The target was the plasmid mobilization relaxosome protein MobC from Pseudomonadota.

Target sequence: DETQTLYAATWELRKIGVNINQIARRLNEEAKAGRLHGTEAAQFLKLSTALTNRMEHVVGKVGDLIKA

Starting minibinder: MSLEELEEKLEEDYREVRRLMREWRKLRRRAKKVIRELRKAIKSGGGPELIKRFARIMAEIAIVFQKLLSLLQDIVEIAIEIKEAKRELEEEEE

This is the structural model for those sequences.
């Protein structure tokens, strides 16, 4: 039950990871072209904050599972 | 893999998760600082070195994220194996 919930949470993290990779790839392409807009950097910061919160939650739940 | 080996692997993976979370937090702080400098540079019309620095930080963040995801998935899979092994041991004792 708890392990199934955590397994589903790792799949949600995978989805967010796809978004991070796409943004990282796009930012690297803009950097090579000599362009980087504040909008893309701000979008990344917003996504990284959401990802950090989700990751901290999952890590915490994993820690609880190990202790049980 | 034995139950003892599974538990050792779980502990090892969790330690690495904790280390990578610390690295993740460091990279986020560096990214925030560079974004702040980029916003100033955009107003003054420059910043190509800042762009390259931000791109390098982004690459590092992507790498750390992939490692964290892989470890978290491994940990959950190992935890399932440990639960099943313990359940089987309980059935044998009855």
């Amino acid at each position: 039950d708890e392990t199934q919930t955590l397994y589903a949470a790792t799949w949600e993290l995978r989805k967010i990871g796809v978004n991070i990779n796409q943004i990282a790839r796009r930012l690297n392409e803009e950097a090579k072209a000599g362009r980087l807009h504040g909008t893309e950097a701000a979008q990344f910061l917003k996504l990284s904050t959401a990802l950090t919160n989700r990751m901290e939650h999952v890590v915490g739940k994993v820690g609880d599972l190990i202790k049980a | 893999m034995s139950l003892e080996e599974l538990e050792e692997k779980l502990e090892e993976d969790y330690r690495e998760v904790r280390r990578l979370m610390r690295e993740w937090r460091k990279l986020r702080r560096r990214a925030k600082k560079v974004i702040r400098e980029l916003r100033k540079a955009i107003k003054s019309g420059g910043g190509p070195e800042l762009i390259k620095r931000f791109a390098r930080i982004m690459a590092e963040i992507a790498i750390v994220f992939q490692k964290l995801l892989s470890l978290l998935q491994d940990i959950v899979e190992i935890a399932i194996e440990i639960k099943e092994a313990k359940r089987e041991l309980e059935e044998e004792e009855e």

All structures and effects described here came from computation, and none was measured experimentally.

The first mutant carried the binder edits V17I and R28E. In the starting design, the initial parent, V17 lay against target V59, while R28 rested on target S48 and T49 and hydrogen-bonded to T49 and T52. The predicted effect was strongly negative. The mutant could not be placed reliably on the target, so neither the extra bulk nor the charge reversal could be singled out.

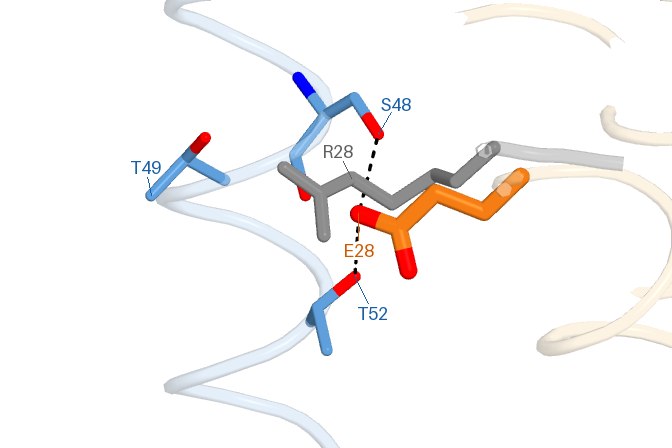
R28E beside target S48, T49 and T52, with the old side chain in gray, the new one in orange and target residues in blue. Dashes in these pictures mark polar contacts in a single prediction; only those that persist from model to model count as bonds in the text.

I75T and V76E changed neighbors on the binder's second helix, where I75 touched target V62 and V76 touched target L6 and Y7. This mutant scored far below the parent. Its binding mode was uncertain, but putting polar and charged groups against a hydrophobic surface probably cost desolvation energy with little in return.

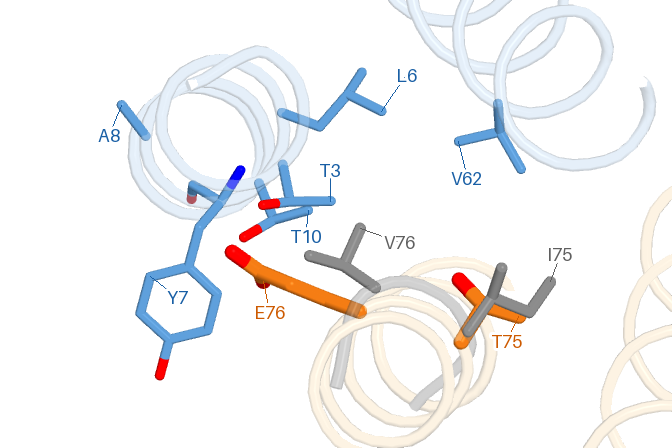
V76E and I75T laid onto the parent's pose, near target L6, Y7 and V62.

Y14F, A55P and L69E came next. Binder Y14 spanned target V59, V62, G63 and I66, A55 grazed target N28 and A31, and L69 met target L13 and R14. The result was a poorer predicted binder. F14 kept only V59 and V62, P55 leaned on N28, and E69 formed a salt bridge with R14 but left L13. Lost hydrophobic contact may have outweighed the new charge pair, and proline may have strained the helix.

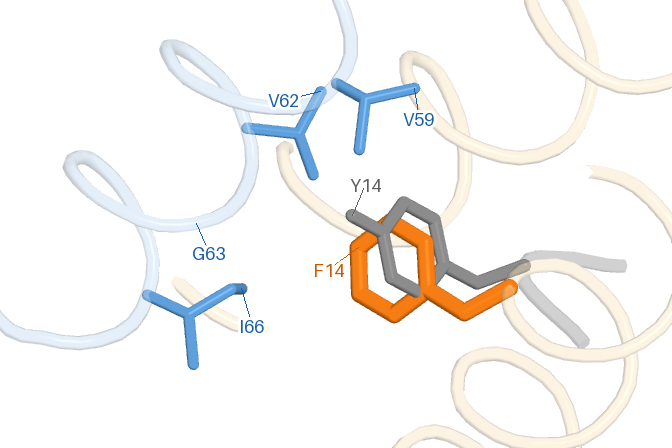
Y14F with target V59, V62, G63 and I66.

Another mutant combined R25Y, F54Y and L72A. Binder R25 had a salt bridge with target E56, F54 sat against target L27 and A41, and L72 against target M55 and V58. It underperformed badly in silico. No dependable complex emerged, leaving the removed charge, the hydroxyl added to a nonpolar patch and the shortened side chain all as possible causes.

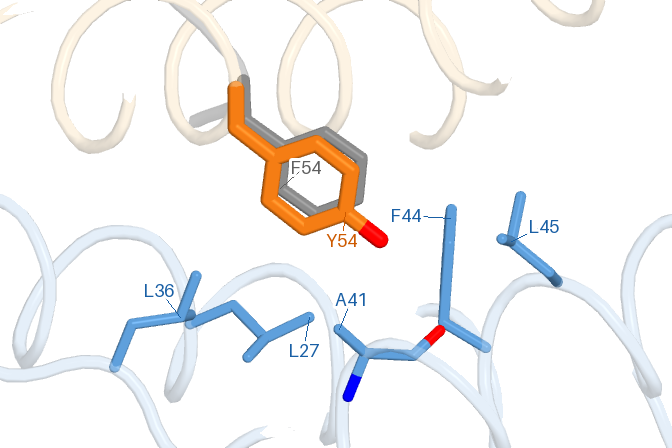
F54Y among target L27, L36, A41, F44 and L45.

W24F was paired with Q73D. The binder's tryptophan covered target L51 and T52 and hydrogen-bonded to T52, while Q73 touched target T10 and hydrogen-bonded to R14. The predicted effect was negative. F24 still touched T52 but lost L51 and, lacking the indole NH, the hydrogen bond. D73 gave up T10 and made a salt bridge with R14, which apparently did not compensate.

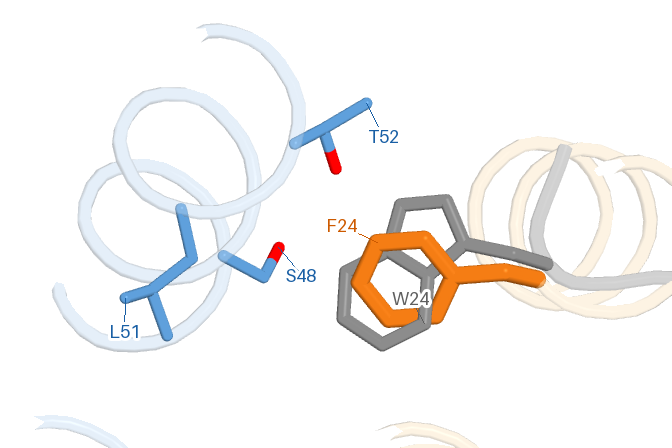
W24F next to target S48, L51 and T52.

R28E was then combined with L69F and K83R. Binder R28 hydrogen-bonded to target T49 and T52, L69 lay on target L13 and R14, and K83 only brushed target T3. The mutant scored below the parent. E28 kept hydrogen bonds to both threonines, F69 kept the leucine's partners, and R83 gained a salt bridge with target E2. These contacts did not explain the drop, although elsewhere binder Y14, I51 and M58 lost target V62, A31 and A24, respectively.

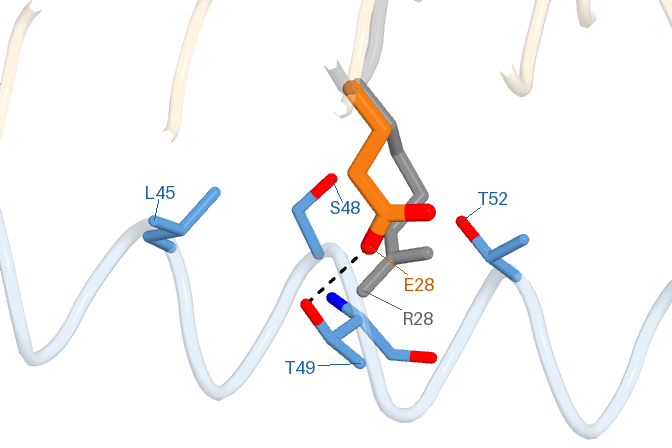
R28E with target L45, S48, T49 and T52.

I51W, I61K and A79Y replaced binder residues that touched target A31 and L36, F44, and L65, respectively. The predicted effect was neutral, and the parent was kept. W51 spread farther, onto target L27, E30, A41 and F44. K61 traded F44 for a hydrogen bond to target S48, and Y79 added target L6 and a hydrogen bond to E2. Losses elsewhere, including binder R28's hydrogen bond to target T49, may have offset the larger footprint.

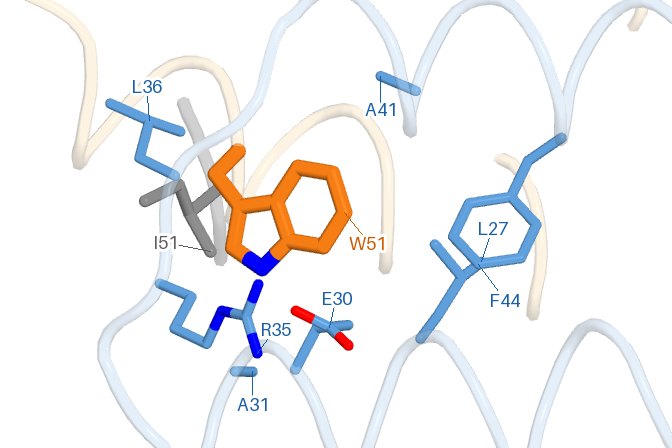
I51W among target L27, E30, A31, L36, A41 and F44.

The next edits were R28G, I35L and L72K. Binder R28 engaged target S48, T49 and T52, I35 contacted target A41 and L45, and L72 contacted target M55 and V58. This was a much poorer predicted binder. Its position on the target was unresolved. Glycine may have weakened the first helix, and lysine may have brought a charge into nonpolar surroundings.

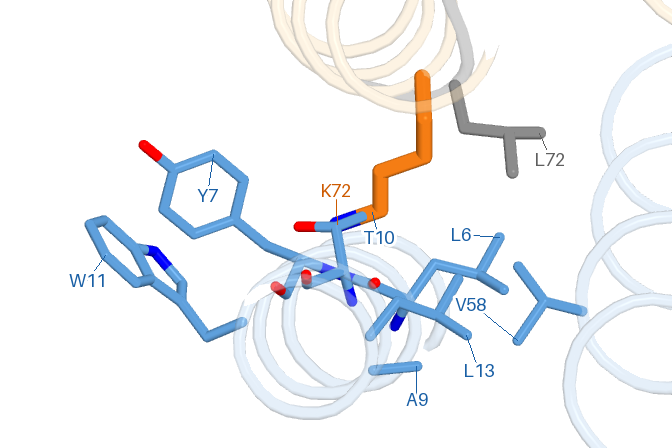
L72K laid onto the parent's pose, near target T10, L13 and V58.

R25W and R28E together removed the binder arginines that paired with target E56 and hydrogen-bonded to target T49 and T52. The mutant underperformed the parent in silico. W25 hardly reached E56, and the binder shifted, bringing E28 and binder A31 against target L45. Binder Y14 gained a hydrogen bond to the backbone of target G63 but left V62 and I66. The missing salt bridge was a plausible cost.

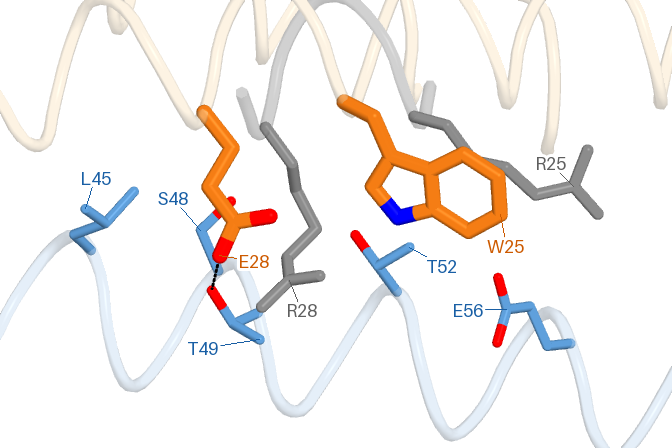
R28E and R25W with target L45, T49, T52 and E56.

I75K and E77I followed. Binder I75 rested on target V62, whereas E77 had no consistent partner. The predicted effect was large and negative. No trustworthy arrangement of the chains was found. As with I75T, a hydrophobic contact had been given a polar replacement, suggesting that this spot needed a nonpolar side chain, though neither edit was tested alone.

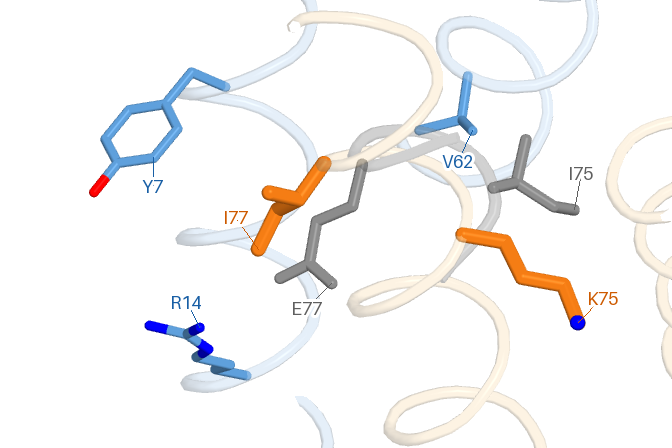
I75K and E77I near target Y7, R14 and V62.

L10F and Y14W enlarged two residues on the first helix. Binder L10 touched target I66, and Y14 covered target V59, V62, G63 and I66. The mutant scored below the parent. F10 reached both V62 and I66, while W14 held the tyrosine's partners except I66. Coverage changed little, so the contacts offered no clear explanation.

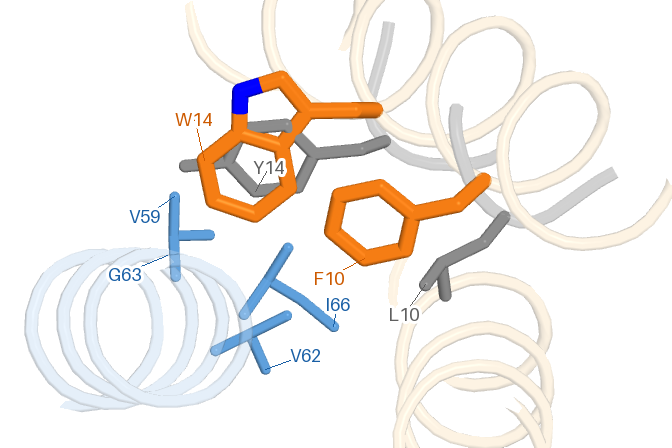
Y14W and L10F against target V59, V62, G63 and I66.

In the mutant with Y14L, M21F and Q66D, the binder gave up the tyrosine over that same patch, a methionine lying on target M55 and E56, and a glutamine just within reach of target N21. It was a far poorer predicted binder. The complex was too uncertain to interpret, though leucine offered less surface than tyrosine and a rigid ring may have fitted less easily than methionine.

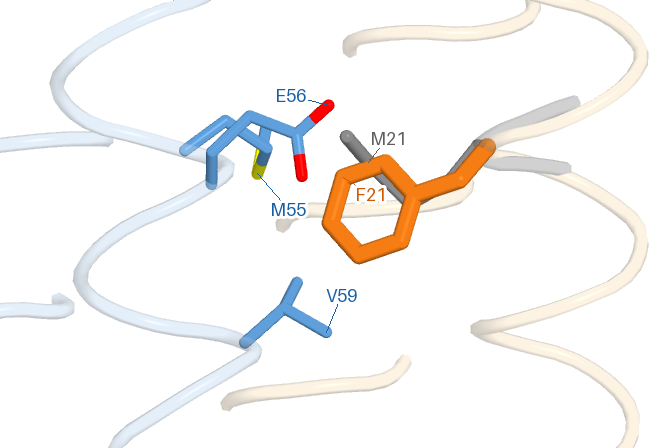
M21F laid onto the parent's pose, beside target M55, E56 and V59.

L10I, R28E and A55L were tried together. Binder L10 touched target I66, R28 engaged target S48, T49 and T52, and A55 was only marginally in contact with target N28 and A31. The mutant outperformed the parent in silico by a wide margin, and all three edits were carried forward. I10 kept I66, and L55 settled against target L27, A31 and L36. The binder shifted, with E28 lying on target L45 and hydrogen-bonding to T49, and binder Y14 bonding to the backbone of target G63. Leucine plausibly filled a hydrophobic space that alanine had left open. A similar shift had accompanied R25W with R28E, so the shift alone seemed insufficient, but no edit was isolated.

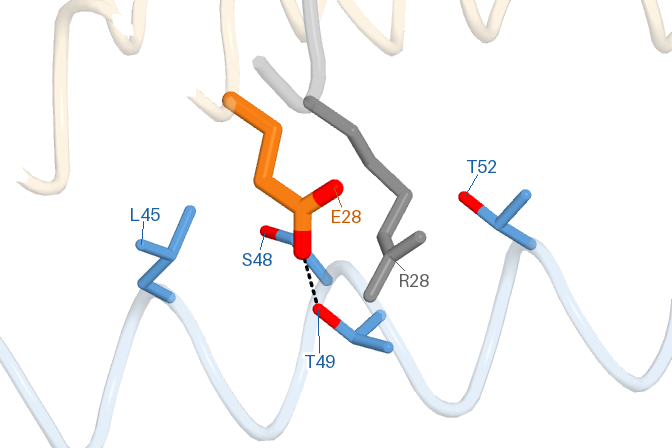
R28E alongside target L45, S48, T49 and T52.

F65M and L72S were made on this new parent, in which binder F65 contacted target I20, S48, L51 and M55, and L72 contacted target L13, M55 and V59. The predicted effect was strongly positive, and this mutant became the parent. M65 retained I20, S48 and L51, while S72 touched only L13. Binder L69 picked up target M55, M58 reached target L45, and Y14 added a hydrogen bond to the backbone of target V59. Less bulk in the middle of the second helix may have let the neighboring residues seat better.

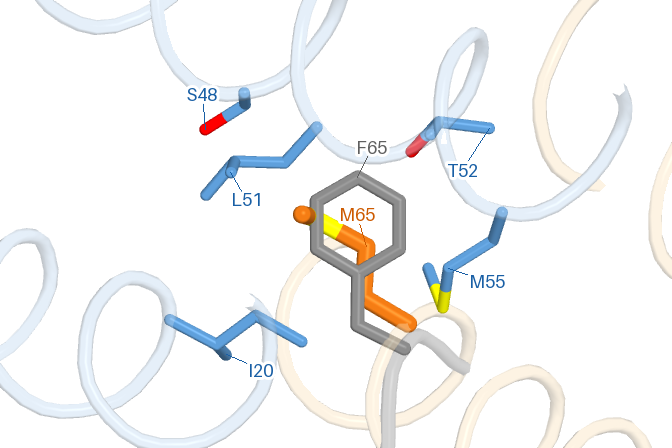
F65M with target I20, S48, L51, T52 and M55.

M65V and S72Y revisited both positions, where the binder's methionine lay among target I20, S48 and L51 and its serine met target L13. The mutant scored far below the parent. V65 reached only I20, and Y72 touched L13 and target V59. Binder M58 lost target L45, and Q66 lost its hydrogen bond to target N21. Valine was probably too short, and tyrosine may have held the helices apart.

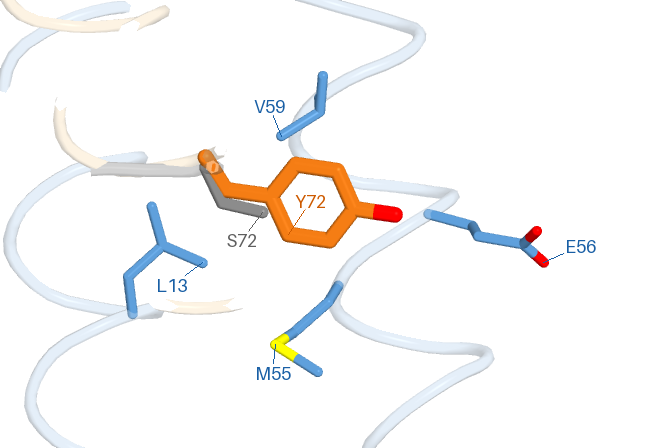
S72Y near target L13, M55, E56 and V59.

R39Q and I80A altered opposite ends of the interface, where binder R39 touched target G38 and I80 touched target L6. The mutant scored about level with the parent and was not adopted. Q39 kept G38, and A80 only skimmed target T3 and Y7. Binder M21 and W24 gained contacts while Y14 lost its hydrogen bonds to the target backbone. Both edited sites appeared tolerant, unless opposing effects had cancelled.

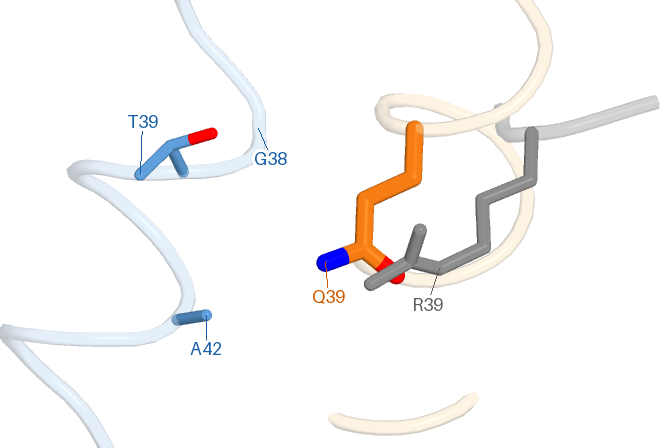
R39Q by target G38, T39 and A42.

M21R, M58F and L69I were combined next. Binder M21 lay on target T52 and E56, M58 on target L27, F44 and L45, and L69 on target L13 and M55. The mutant underperformed severely in silico. R21 hydrogen-bonded to target N53 and formed a salt bridge with E56, while binder R25 lost its own bridge to E56 and W24 lost its hydrogen bond to T52. F58 exchanged L45 for target I23 and S48, and I69 exchanged L13 for target I16 and I20. The new arginine seemed to displace existing polar interactions, and the stiffer hydrophobic residues may have fitted less well.

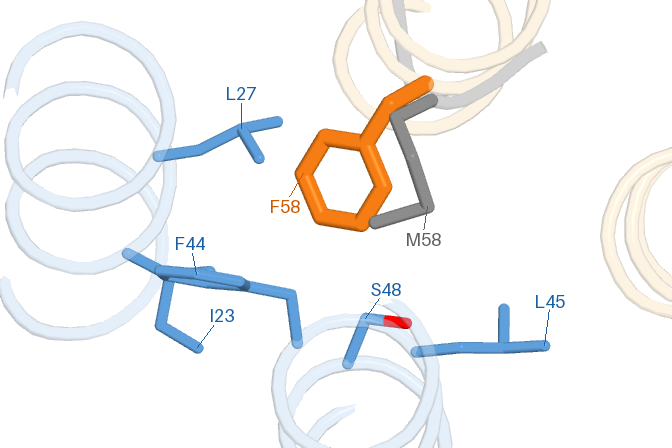
M58F among target I23, L27, F44, L45 and S48.

M65D and K83D introduced two acidic residues. Binder M65 contacted target I20, S48 and L51, and K83 touched target E2 and L65 and made a salt bridge with E2. The outcome was a much poorer predicted binder. D65 only grazed target I16, D83 had no lasting partner, and the binder moved, losing the hydrogen bonds from its Y14 and W24. Aspartate was probably unsuited both to the largely hydrophobic site and to facing a glutamate.

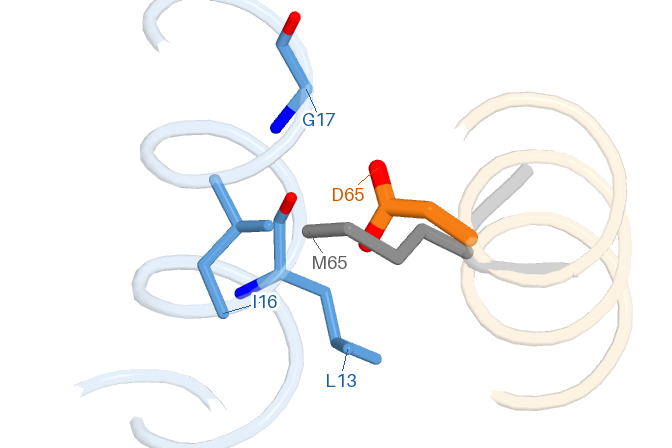
M65D, with the parent laid onto the mutant's pose, near target L13, I16 and G17.

The best design overall carried L10I, R28E, A55L, F65M and L72S. It scored far above the starting design, and its interface was predicted with confidence.

Final sequence: MSLEELEEKIEEDYREVRRLMREWRKLERRAKKVIRELRKAIKSGGGPELIKRFLRIMAEIAIVMQKLLSLSQDIVEIAIEIKEAKRELEEEEE

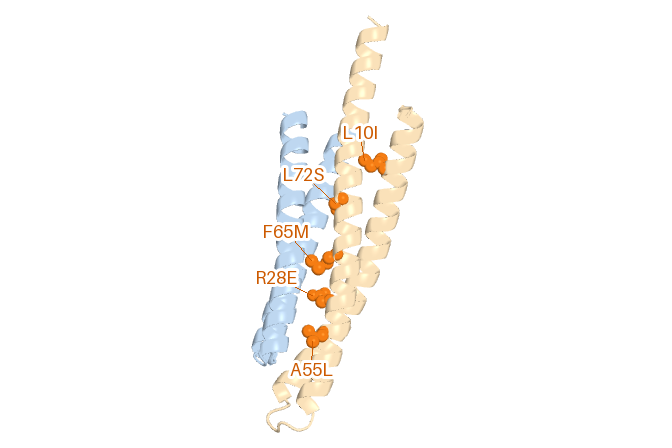
The final complex, with the target in pale blue, the binder in pale orange and the side chains that differ from the start as orange spheres.

The predictions favored a mostly hydrophobic second helix with side chains sized to their sites. Binder F54, L55 and M58 covered the patch formed by target L27, A31, L36, A41, F44 and L45. Position 65 did best with a long, flexible nonpolar residue reaching target I20 and L51, paired with a small serine at 72. Binder L68 and L69 covered target M55, and I75 and V76 met target V59 and A9. On the first helix, binder E28, A31 and I35 surrounded target L45. The favored polar anchors were binder Y14 to the backbone of target V59 and G63, W24 to target T52, Q66 to target N21, and the positive R25 and K83 to target E56 and E2.

The predictions argued against charges at binder positions 65, 69, 72, 75 and 76, valine at 65 combined with a large ring at 72, and replacement of Y14, M21, W24 or R25. Because every mutant carried several edits, these preferences remained inferences about combinations. Extra contacts or a new salt bridge did not by themselves improve predicted binding, and the favored designs combined close nonpolar fit with intact polar anchors.